# Shaping a nanobody against a STAS domain protein

The target is a STAS domain-containing protein from the bacterial phylum Planctomycetota, and the sequence used here may be just one domain of it.

Target sequence: MRISHEDHGVTSLVALAGDFLEESCEVFKKTVSERFESGIRNIVLDMTGVAVIDSVGLESLLWVNDESTRNSGRFKMVGIGGNVSEALNVTRLVRRFDLEESVESAARSLR

The binding site is mostly helical, with loops alongside, and mixes hydrophobic and charged side chains. Facing it is a nanobody of 124 residues.

Starting binder: QVQLQESGGGLVQPGGSLRLSCAASGRTSSSYFMGWFRQAPGKGREFVASILWGTDFTDYTDSVKGRFTISRDNAKNTMYLQMNNLKPEDTATYYCARYEIRAGGGGIPREEHWGQGTQVTVSS

This is the structural model for those sequences.
Amino acid sequence: MRISHEDHGVTSLVALAGDFLEESCEVFKKTVSERFESGIRNIVLDMTGVAVIDSVGLESLLWVNDESTRNSGRFKMVGIGGNVSEALNVTRLVRRFDLEESVESAARSLR
Amino acid sequence: QVQLQESGGGLVQPGGSLRLSCAASGRTSSSYFMGWFRQAPGKGREFVASILWGTDFTDYTDSVKGRFTISRDNAKNTMYLQMNNLKPEDTATYYCARYEIRAGGGGIPREEHWGQGTQVTVSS
């Protein structure tokens, strides 16, 4: 899985491309932790490039949500559809996350 | 290979309490879900409660919120369901389950493991 980010004020737009599986989760958590250490408080996670997720990937999303709250910030996800949406529904996690239609919508909600 | 063993079912009066246990063997260290489901006679199996192992995430069906508490003991590889203020509507066979999710193209199918069930009967 490839991870990129673009910082705007205290918000980081983090984009994922590839499979969000157990072997990717350590690098993902390290990337997010580095954003928080740099002074970021809000994470907008773009999952448009993610079609595969496992239970460890779902745990990592919960982790980011909890860490964002601890840092007095918010965690938003965009690009949720298909198999990732199904995973969130069957595990009953969908209501734990703040889902947005687009990066633009997520950015507006963080103003 | 995952094996699940339920215990703690029984006959109890309305308002009473029971604690169900689910001992798991053959666990890996990866994140996975464990949960309680129940099936009343003539009905489908319904979700009761779940925990994402290794996290603080728990979830409950609305009809048991405030009465049932799911918990874990990592050292014993055991999940619990504390059931308080039991009602006749809670009468069912209770199953514990362990399941892993892999959703997406070409991935490994979801694995599910089920216990044999333990009977809970709430009647006056």

Residues are numbered sequentially along each chain, without an antibody numbering scheme. Every structure and outcome below is computed, and none has been measured. Each trial mutates the best design so far, called the template, in one or more of its binding loops (CDR1, CDR2 and CDR3).

## Trial 1: S30K, F57Q, D59Y, A103V

The binder's Ser30 hydrogen-bonds to target Glu22, and its Phe57 rests on target Leu62, Leu93 and Arg96. Its Asp59 forms a salt bridge with target Arg92, while its Ala103 meets target Ile53 and Asn83. Here all four are mutated, and predicted binding is greatly diminished.

No reliable complex emerges. Losing the aromatic ring is a plausible cause, but the effects cannot be separated.

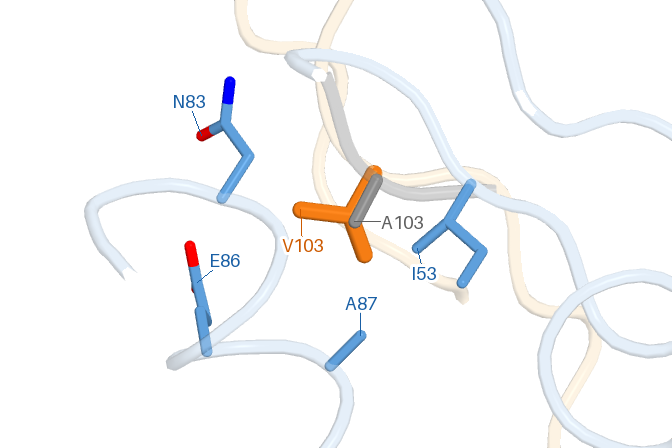
A103V, with the old side chain in gray, the new one in orange, and target Ile53, Asn83, Glu86 and Ala87 in blue. Each close-up shows one of several predicted models, with close polar atoms joined by dashes; the description keeps to bonds found in a majority of the models.

## Trial 2: S30R

Arginine replaces the binder's Ser30, the CDR1 hydrogen-bond partner of target Glu22. Placed in the template, it seems inconsequential for predicted binding, and it is not kept.

Arg30 makes a salt bridge with Glu22, and binder Arg102 gains contact with target Asp54. The charge pair may only repay the cost of shedding water and ordering a long side chain.

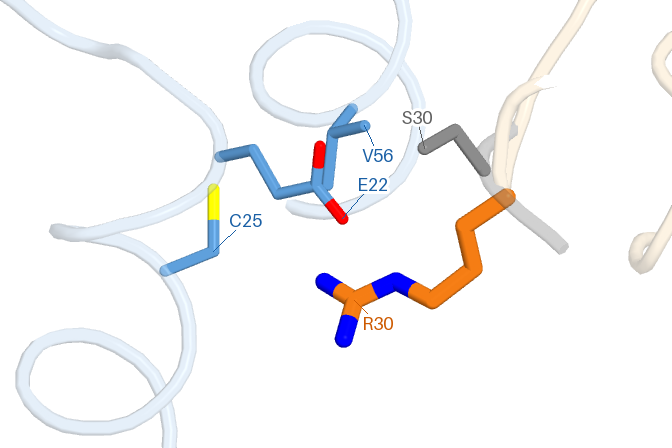
S30R with target Glu22, Cys25 and Val56.

## Trial 3: F33T, G104T

Threonines replace binder Phe33, which lies against target Leu58 and Thr91, and binder Gly104, which grazes target Ala51, Val52 and Asn83. The modelled interaction loses much of its strength against the template.

The variant has no dependable placement. Threonine may be too short to stand in for the ring, though losing glycine's flexibility could also matter.

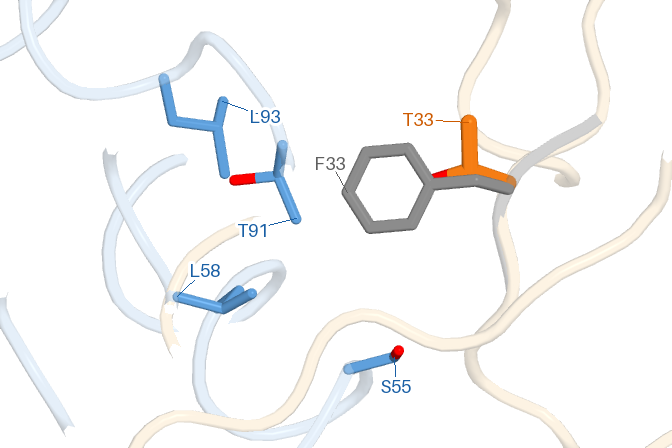
F33T laid onto the template's pose, with target Ser55, Leu58, Thr91 and Leu93.

## Trial 4: F57L

In CDR2, Phe57 covers target Leu62, Leu93 and Arg96. Changing it to leucine sharply decreases the binder's predicted affinity.

The binding geometry becomes uncertain. Since leucine is also hydrophobic, this patch probably needs the reach and flat face of a ring, which can lie against both leucine and arginine.

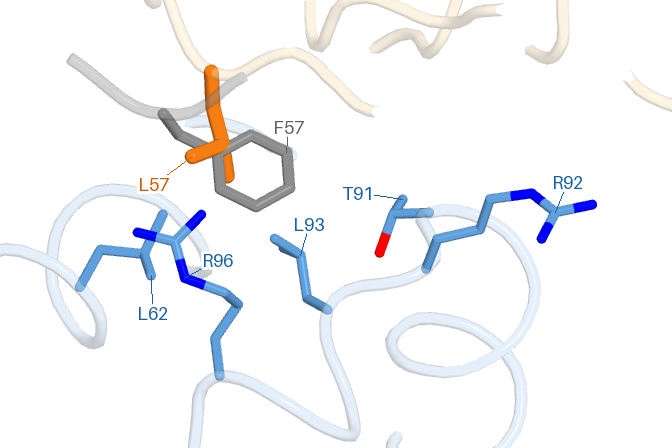
F57L with target Leu62, Leu93 and Arg96.

## Trial 5: I101R

In CDR3, Ile101 hydrogen-bonds through its backbone to target Ser55 and tucks its side chain against target Leu58 and Thr91. Here arginine is examined in its place, and computed binding is severely diminished.

No convincing complex is found. A long, charged side chain is probably hard to bury in this largely nonpolar spot.

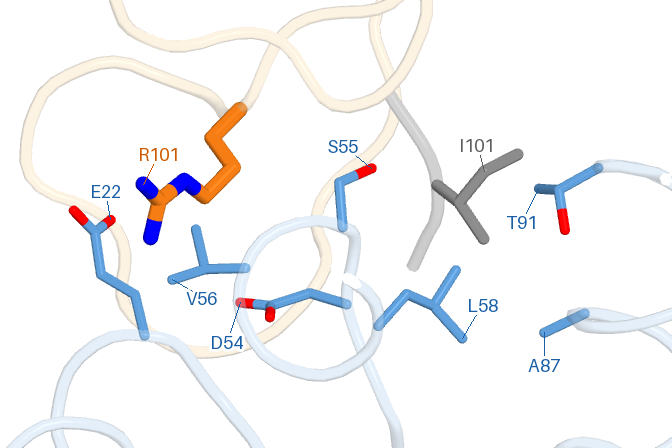
I101R laid onto the template's pose, with target Ser55, Leu58, Ala87 and Thr91.

## Trial 6: E111D

The binder's Glu111, in CDR3, has no lasting contact with the target. Shortening it to aspartate seems favorable to predicted binding, and the variant becomes the template.

Asp111 makes no lasting contact either, so the contacts do not explain the gain.

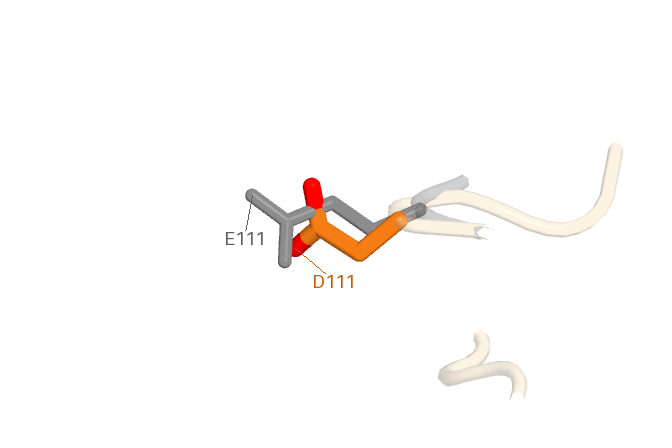
E111D, with no target residue close enough to draw.

## Trial 7: T58E, I101S, G104K, G105S

The binder's Thr58 has a backbone hydrogen bond to target Arg96, and its Ile101 sits against target Ser55 and Thr91. Its Gly104 and Gly105 both brush target Asn83. With all four replaced, the predicted interaction is far weaker than the template's.

The new contacts cannot be read reliably. Serine removes most of the hydrophobic bulk at position 101, making it one suspect among several.

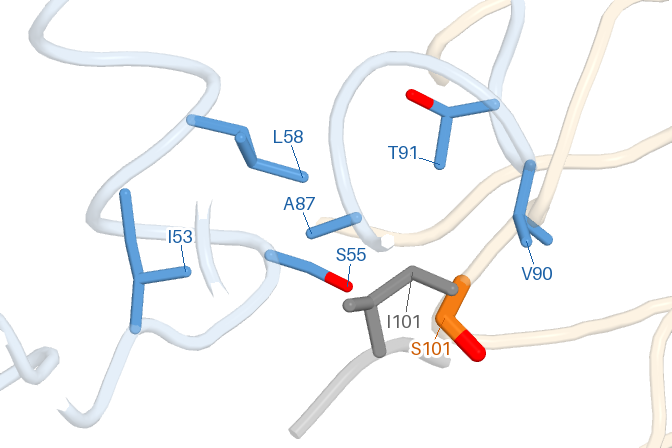
I101S laid onto the template's pose, with target Ser55, Leu58, Ala87 and Thr91.

## Trial 8: F57Y

This mutation adds a hydroxyl to binder Phe57, the ring over target Leu62, Leu93 and Arg96. The change decreases predicted affinity.

Tyr57 keeps those contacts and adds hydrogen bonds to the backbone of target Thr91 and Arg92. Pulling the hydroxyl out of water may cost more than the bonds return.

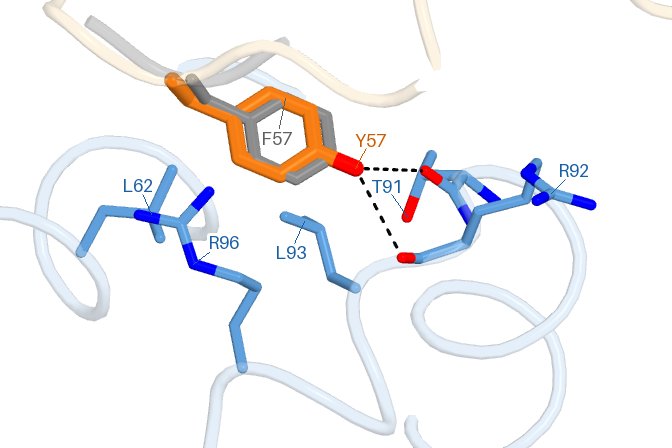
F57Y with target Leu62, Thr91, Arg92, Leu93 and Arg96.

## Trial 9: T58A, D59G

The binder's Thr58 bonds through its backbone to target Arg96, and its Asp59 has paired with target Arg92 from the start. Here both are trimmed, and modelled binding is greatly diminished.

The binder finds no settled position. Losing the charge may contribute, or the smaller residues may loosen CDR2.

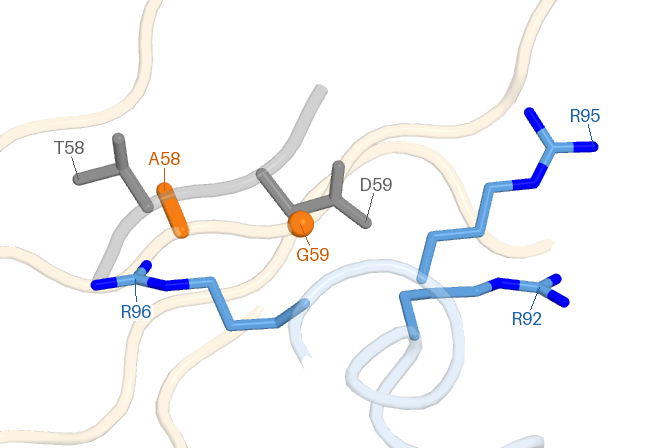
T58A and D59G with target Arg92, Arg95 and Arg96.

## Trial 10: F33L

The binder's Phe33 now touches target Leu58, Thr91 and Leu93. Leucine in its place seems highly unfavorable to predicted binding.

Leu33 meets target Val90 and Thr91, and the interface shifts. Binder Ser30 and Arg110 gain contacts with target Ser55 and Glu86, respectively, while binder Ser31 and Leu52 lose target Val56 and Glu59. The backbone pairing of binder Ile101 with target Ser55 also breaks, suggesting that the ring helps seat the whole nanobody.

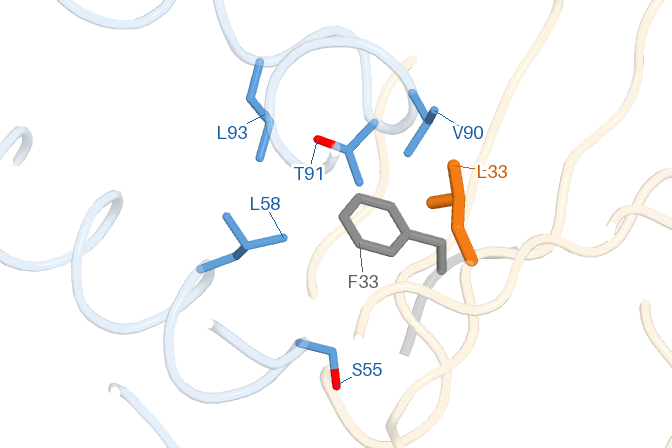
F33L with target Leu58, Val90, Thr91 and Leu93.

## Trial 11: F57Y, G105Y, R110P, E112F

The mutation of binder Phe57, over target Leu62, Leu93 and Arg96, returns with three changes in CDR3. There, Gly105 skims target Asn83, while Arg110 and Glu112 have no stable target partner. The predicted interaction gains strength, and this variant becomes the template.

Tyr57 lies on target Leu62 and Arg96, and Pro110 reaches target Val90, but Tyr105 and Phe112 make no consistent contact. Binder Ser31 gains a hydrogen bond to target Glu59, and binder Ile101 picks up target Asp54. Binder Ala103 takes over from its neighbor Arg102 on target Leu21, while binder Phe33 and Ile101 leave target Leu58.

Because F57Y alone was a setback, the gain probably depends on the CDR3 mutations, perhaps through a reshaped loop. None can be credited individually.

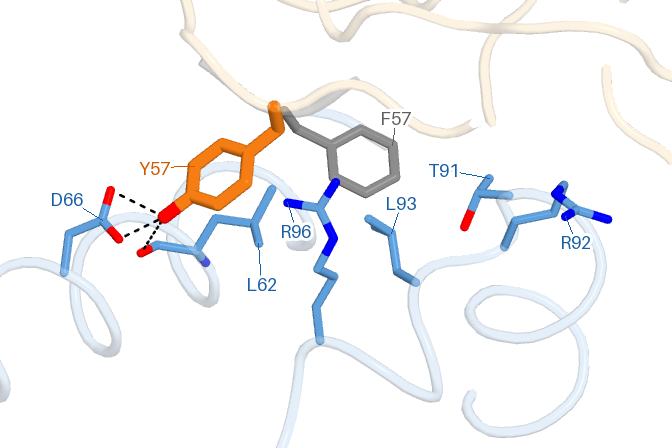
F57Y with target Leu62, Asp66, Leu93 and Arg96.

## Trial 12: E100S, I101L

The binder's Glu100 only grazes target Ser55. Its Ile101 bonds to that serine and nestles against target Asp54, Ala87 and Thr91. Changing the pair to serine and leucine greatly decreases computed affinity.

Ser100 still grazes the serine, and Leu101 loses only the Asp54 contact, which hardly explains so large a drop. Isoleucine's exact shape may matter, or Glu100 may support the loop.

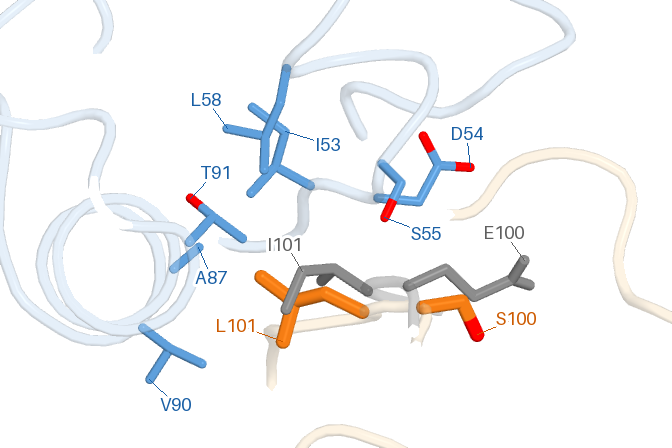
E100S and I101L with target Asp54, Ser55, Ala87 and Thr91.

## Trial 13: I101N

Here asparagine is examined in place of binder Ile101, amid target Asp54, Ser55, Ala87 and Thr91. Predicted binding is steeply diminished.

No trustworthy arrangement results. Asparagine is similar in size and offers the same backbone groups, so the site appears to need a nonpolar side chain.

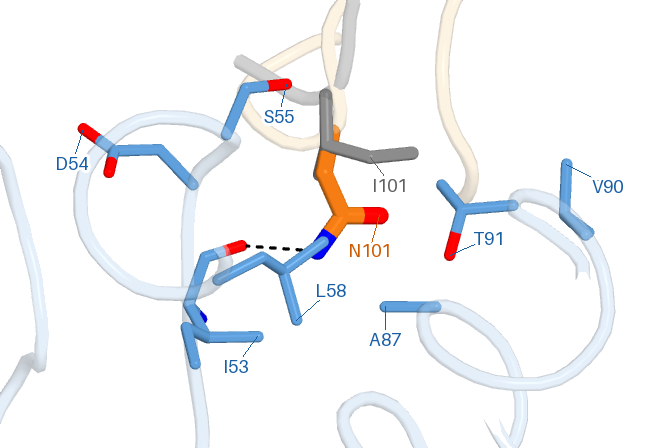
I101N with target Asp54, Ser55, Leu58, Ala87 and Thr91.

## Trial 14: S31K, P109L

The binder's Ser31, in CDR1, touches target Ser55 and Val56 and hydrogen-bonds to target Glu59. Its Pro109, in CDR3, has no persistent contact. Together, S31K and P109L seem favorable to predicted binding, and both join the template.

Lys31 lies along Val56 and Glu59, while Leu109 finds no regular partner. Binder Ile101 gains target Leu58 and Val90, and binder Ile108 gains target Asn83, although binder Asp59 loses its salt bridge to target Arg92. Lysine may suit the nearby glutamate even without a salt bridge, or removing proline may let CDR3 settle closer.

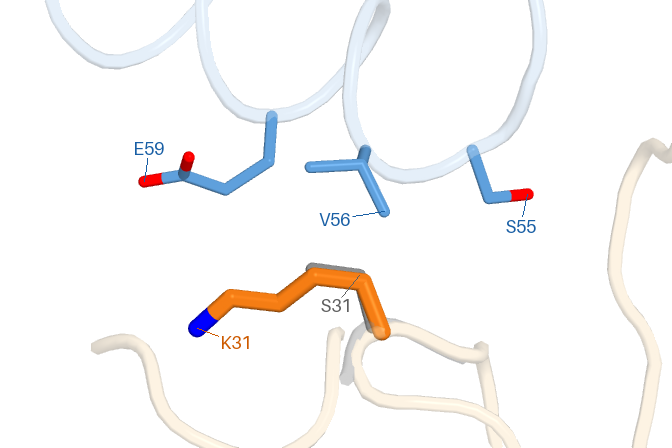
S31K with target Ser55, Val56 and Glu59.

## Trial 15: K31G, T55S, Y57K, I101T

The binder's Lys31 rests on target Val56 and Glu59, and its Thr55 brushes that glutamate. Its Tyr57 covers target Leu62, Leu93 and Arg96, and its Ile101 fills the space by target Leu58, Ala87 and Val90. With all four mutated, the modelled interaction loses a great deal of strength.

No clear binding mode remains. Giving up both the ring and the isoleucine is a likely cause, since each was sensitive alone.

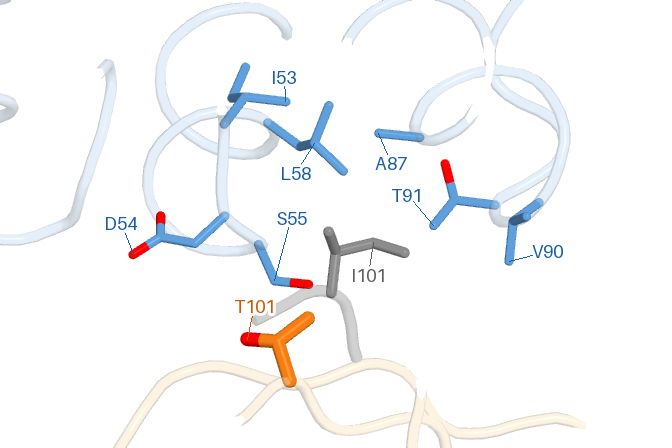
I101T laid onto the template's pose, with target Leu58, Ala87, Val90 and Thr91.

## Trial 16: F33M, Y57R, D59S, G107L

The binder's Phe33 contacts target Thr91, and its Tyr57 contacts target Leu62, Leu93 and Arg96. Its Asp59 now only skims target Arg92, as its Gly107 does target Val52 and Asn83. The four changes drastically decrease expected affinity.

The complex is too uncertain to interpret. Both rings are gone, and Arg57 may be repelled by the target's arginines.

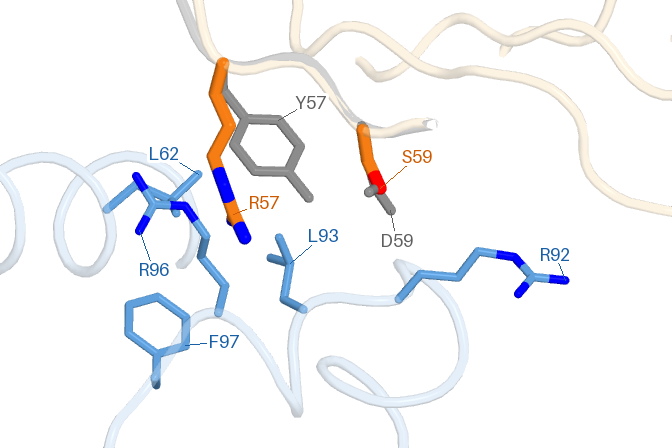
Y57R and D59S laid onto the template's pose, with target Leu62, Arg92, Leu93 and Arg96.

## Trial 17: S30G, F33L, G106P, P110G

The binder's Ser30 bonds to target Glu22, its Phe33 meets target Thr91, its Gly106 grazes target Asn83, and its Pro110 leans on target Val90. Here all four are replaced, and predicted binding is greatly diminished.

No credible placement emerges. F33L was already damaging in an earlier template, and moving glycines and prolines may further disturb the loops.

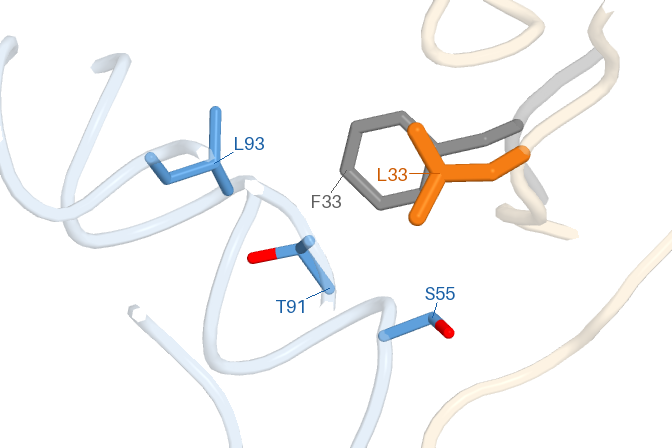
F33L with target Ser55, Thr91 and Leu93.

## The final design

The best design comes from trial 14 and carries S31K, F57Y, G105Y, P109L, R110P, E111D and E112F. It is predicted to bind far better than the starting nanobody, with a confidently modelled interface.

Final binder: QVQLQESGGGLVQPGGSLRLSCAASGRTSSKYFMGWFRQAPGKGREFVASILWGTDYTDYTDSVKGRFTISRDNAKNTMYLQMNNLKPEDTATYYCARYEIRAGYGGILPDFHWGQGTQVTVSS

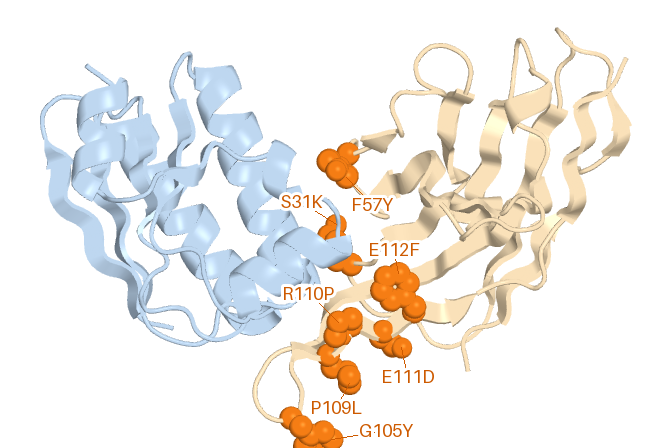
The final complex, with the target in pale blue, the binder in pale orange, and side chains that differ from the start as orange spheres.

## What this target wants

The predictions favor an interface built on binder positions 33, 57 and 101. Position 101 suits isoleucine, with its backbone bonded to target Ser55 and its side chain among target Leu58, Ala87, Val90 and Thr91. Position 33 suits phenylalanine against target Thr91. Position 57 calls for an aromatic ring over target Leu62, Leu93 and Arg96. Phenylalanine wins the direct comparison there, although the best design carries tyrosine.

The edges allow more choice. Binder position 30 accepts serine or arginine opposite target Glu22, and lysine fits at 31 beside target Glu59. Every predicted gain includes a mutation within binder positions 109 to 112. In the final model, binder Ile108, Pro110 and Phe112 lay nonpolar surface along the target helix from Asn83 to Val90.

The predictions disfavor polar or charged residues at 101, nonaromatic ones at 33 or 57, and trimming binder Thr58 and Asp59 together. They also caution against counting on an added salt bridge or hydrogen bond, since this site appears to reward close nonpolar fit more reliably.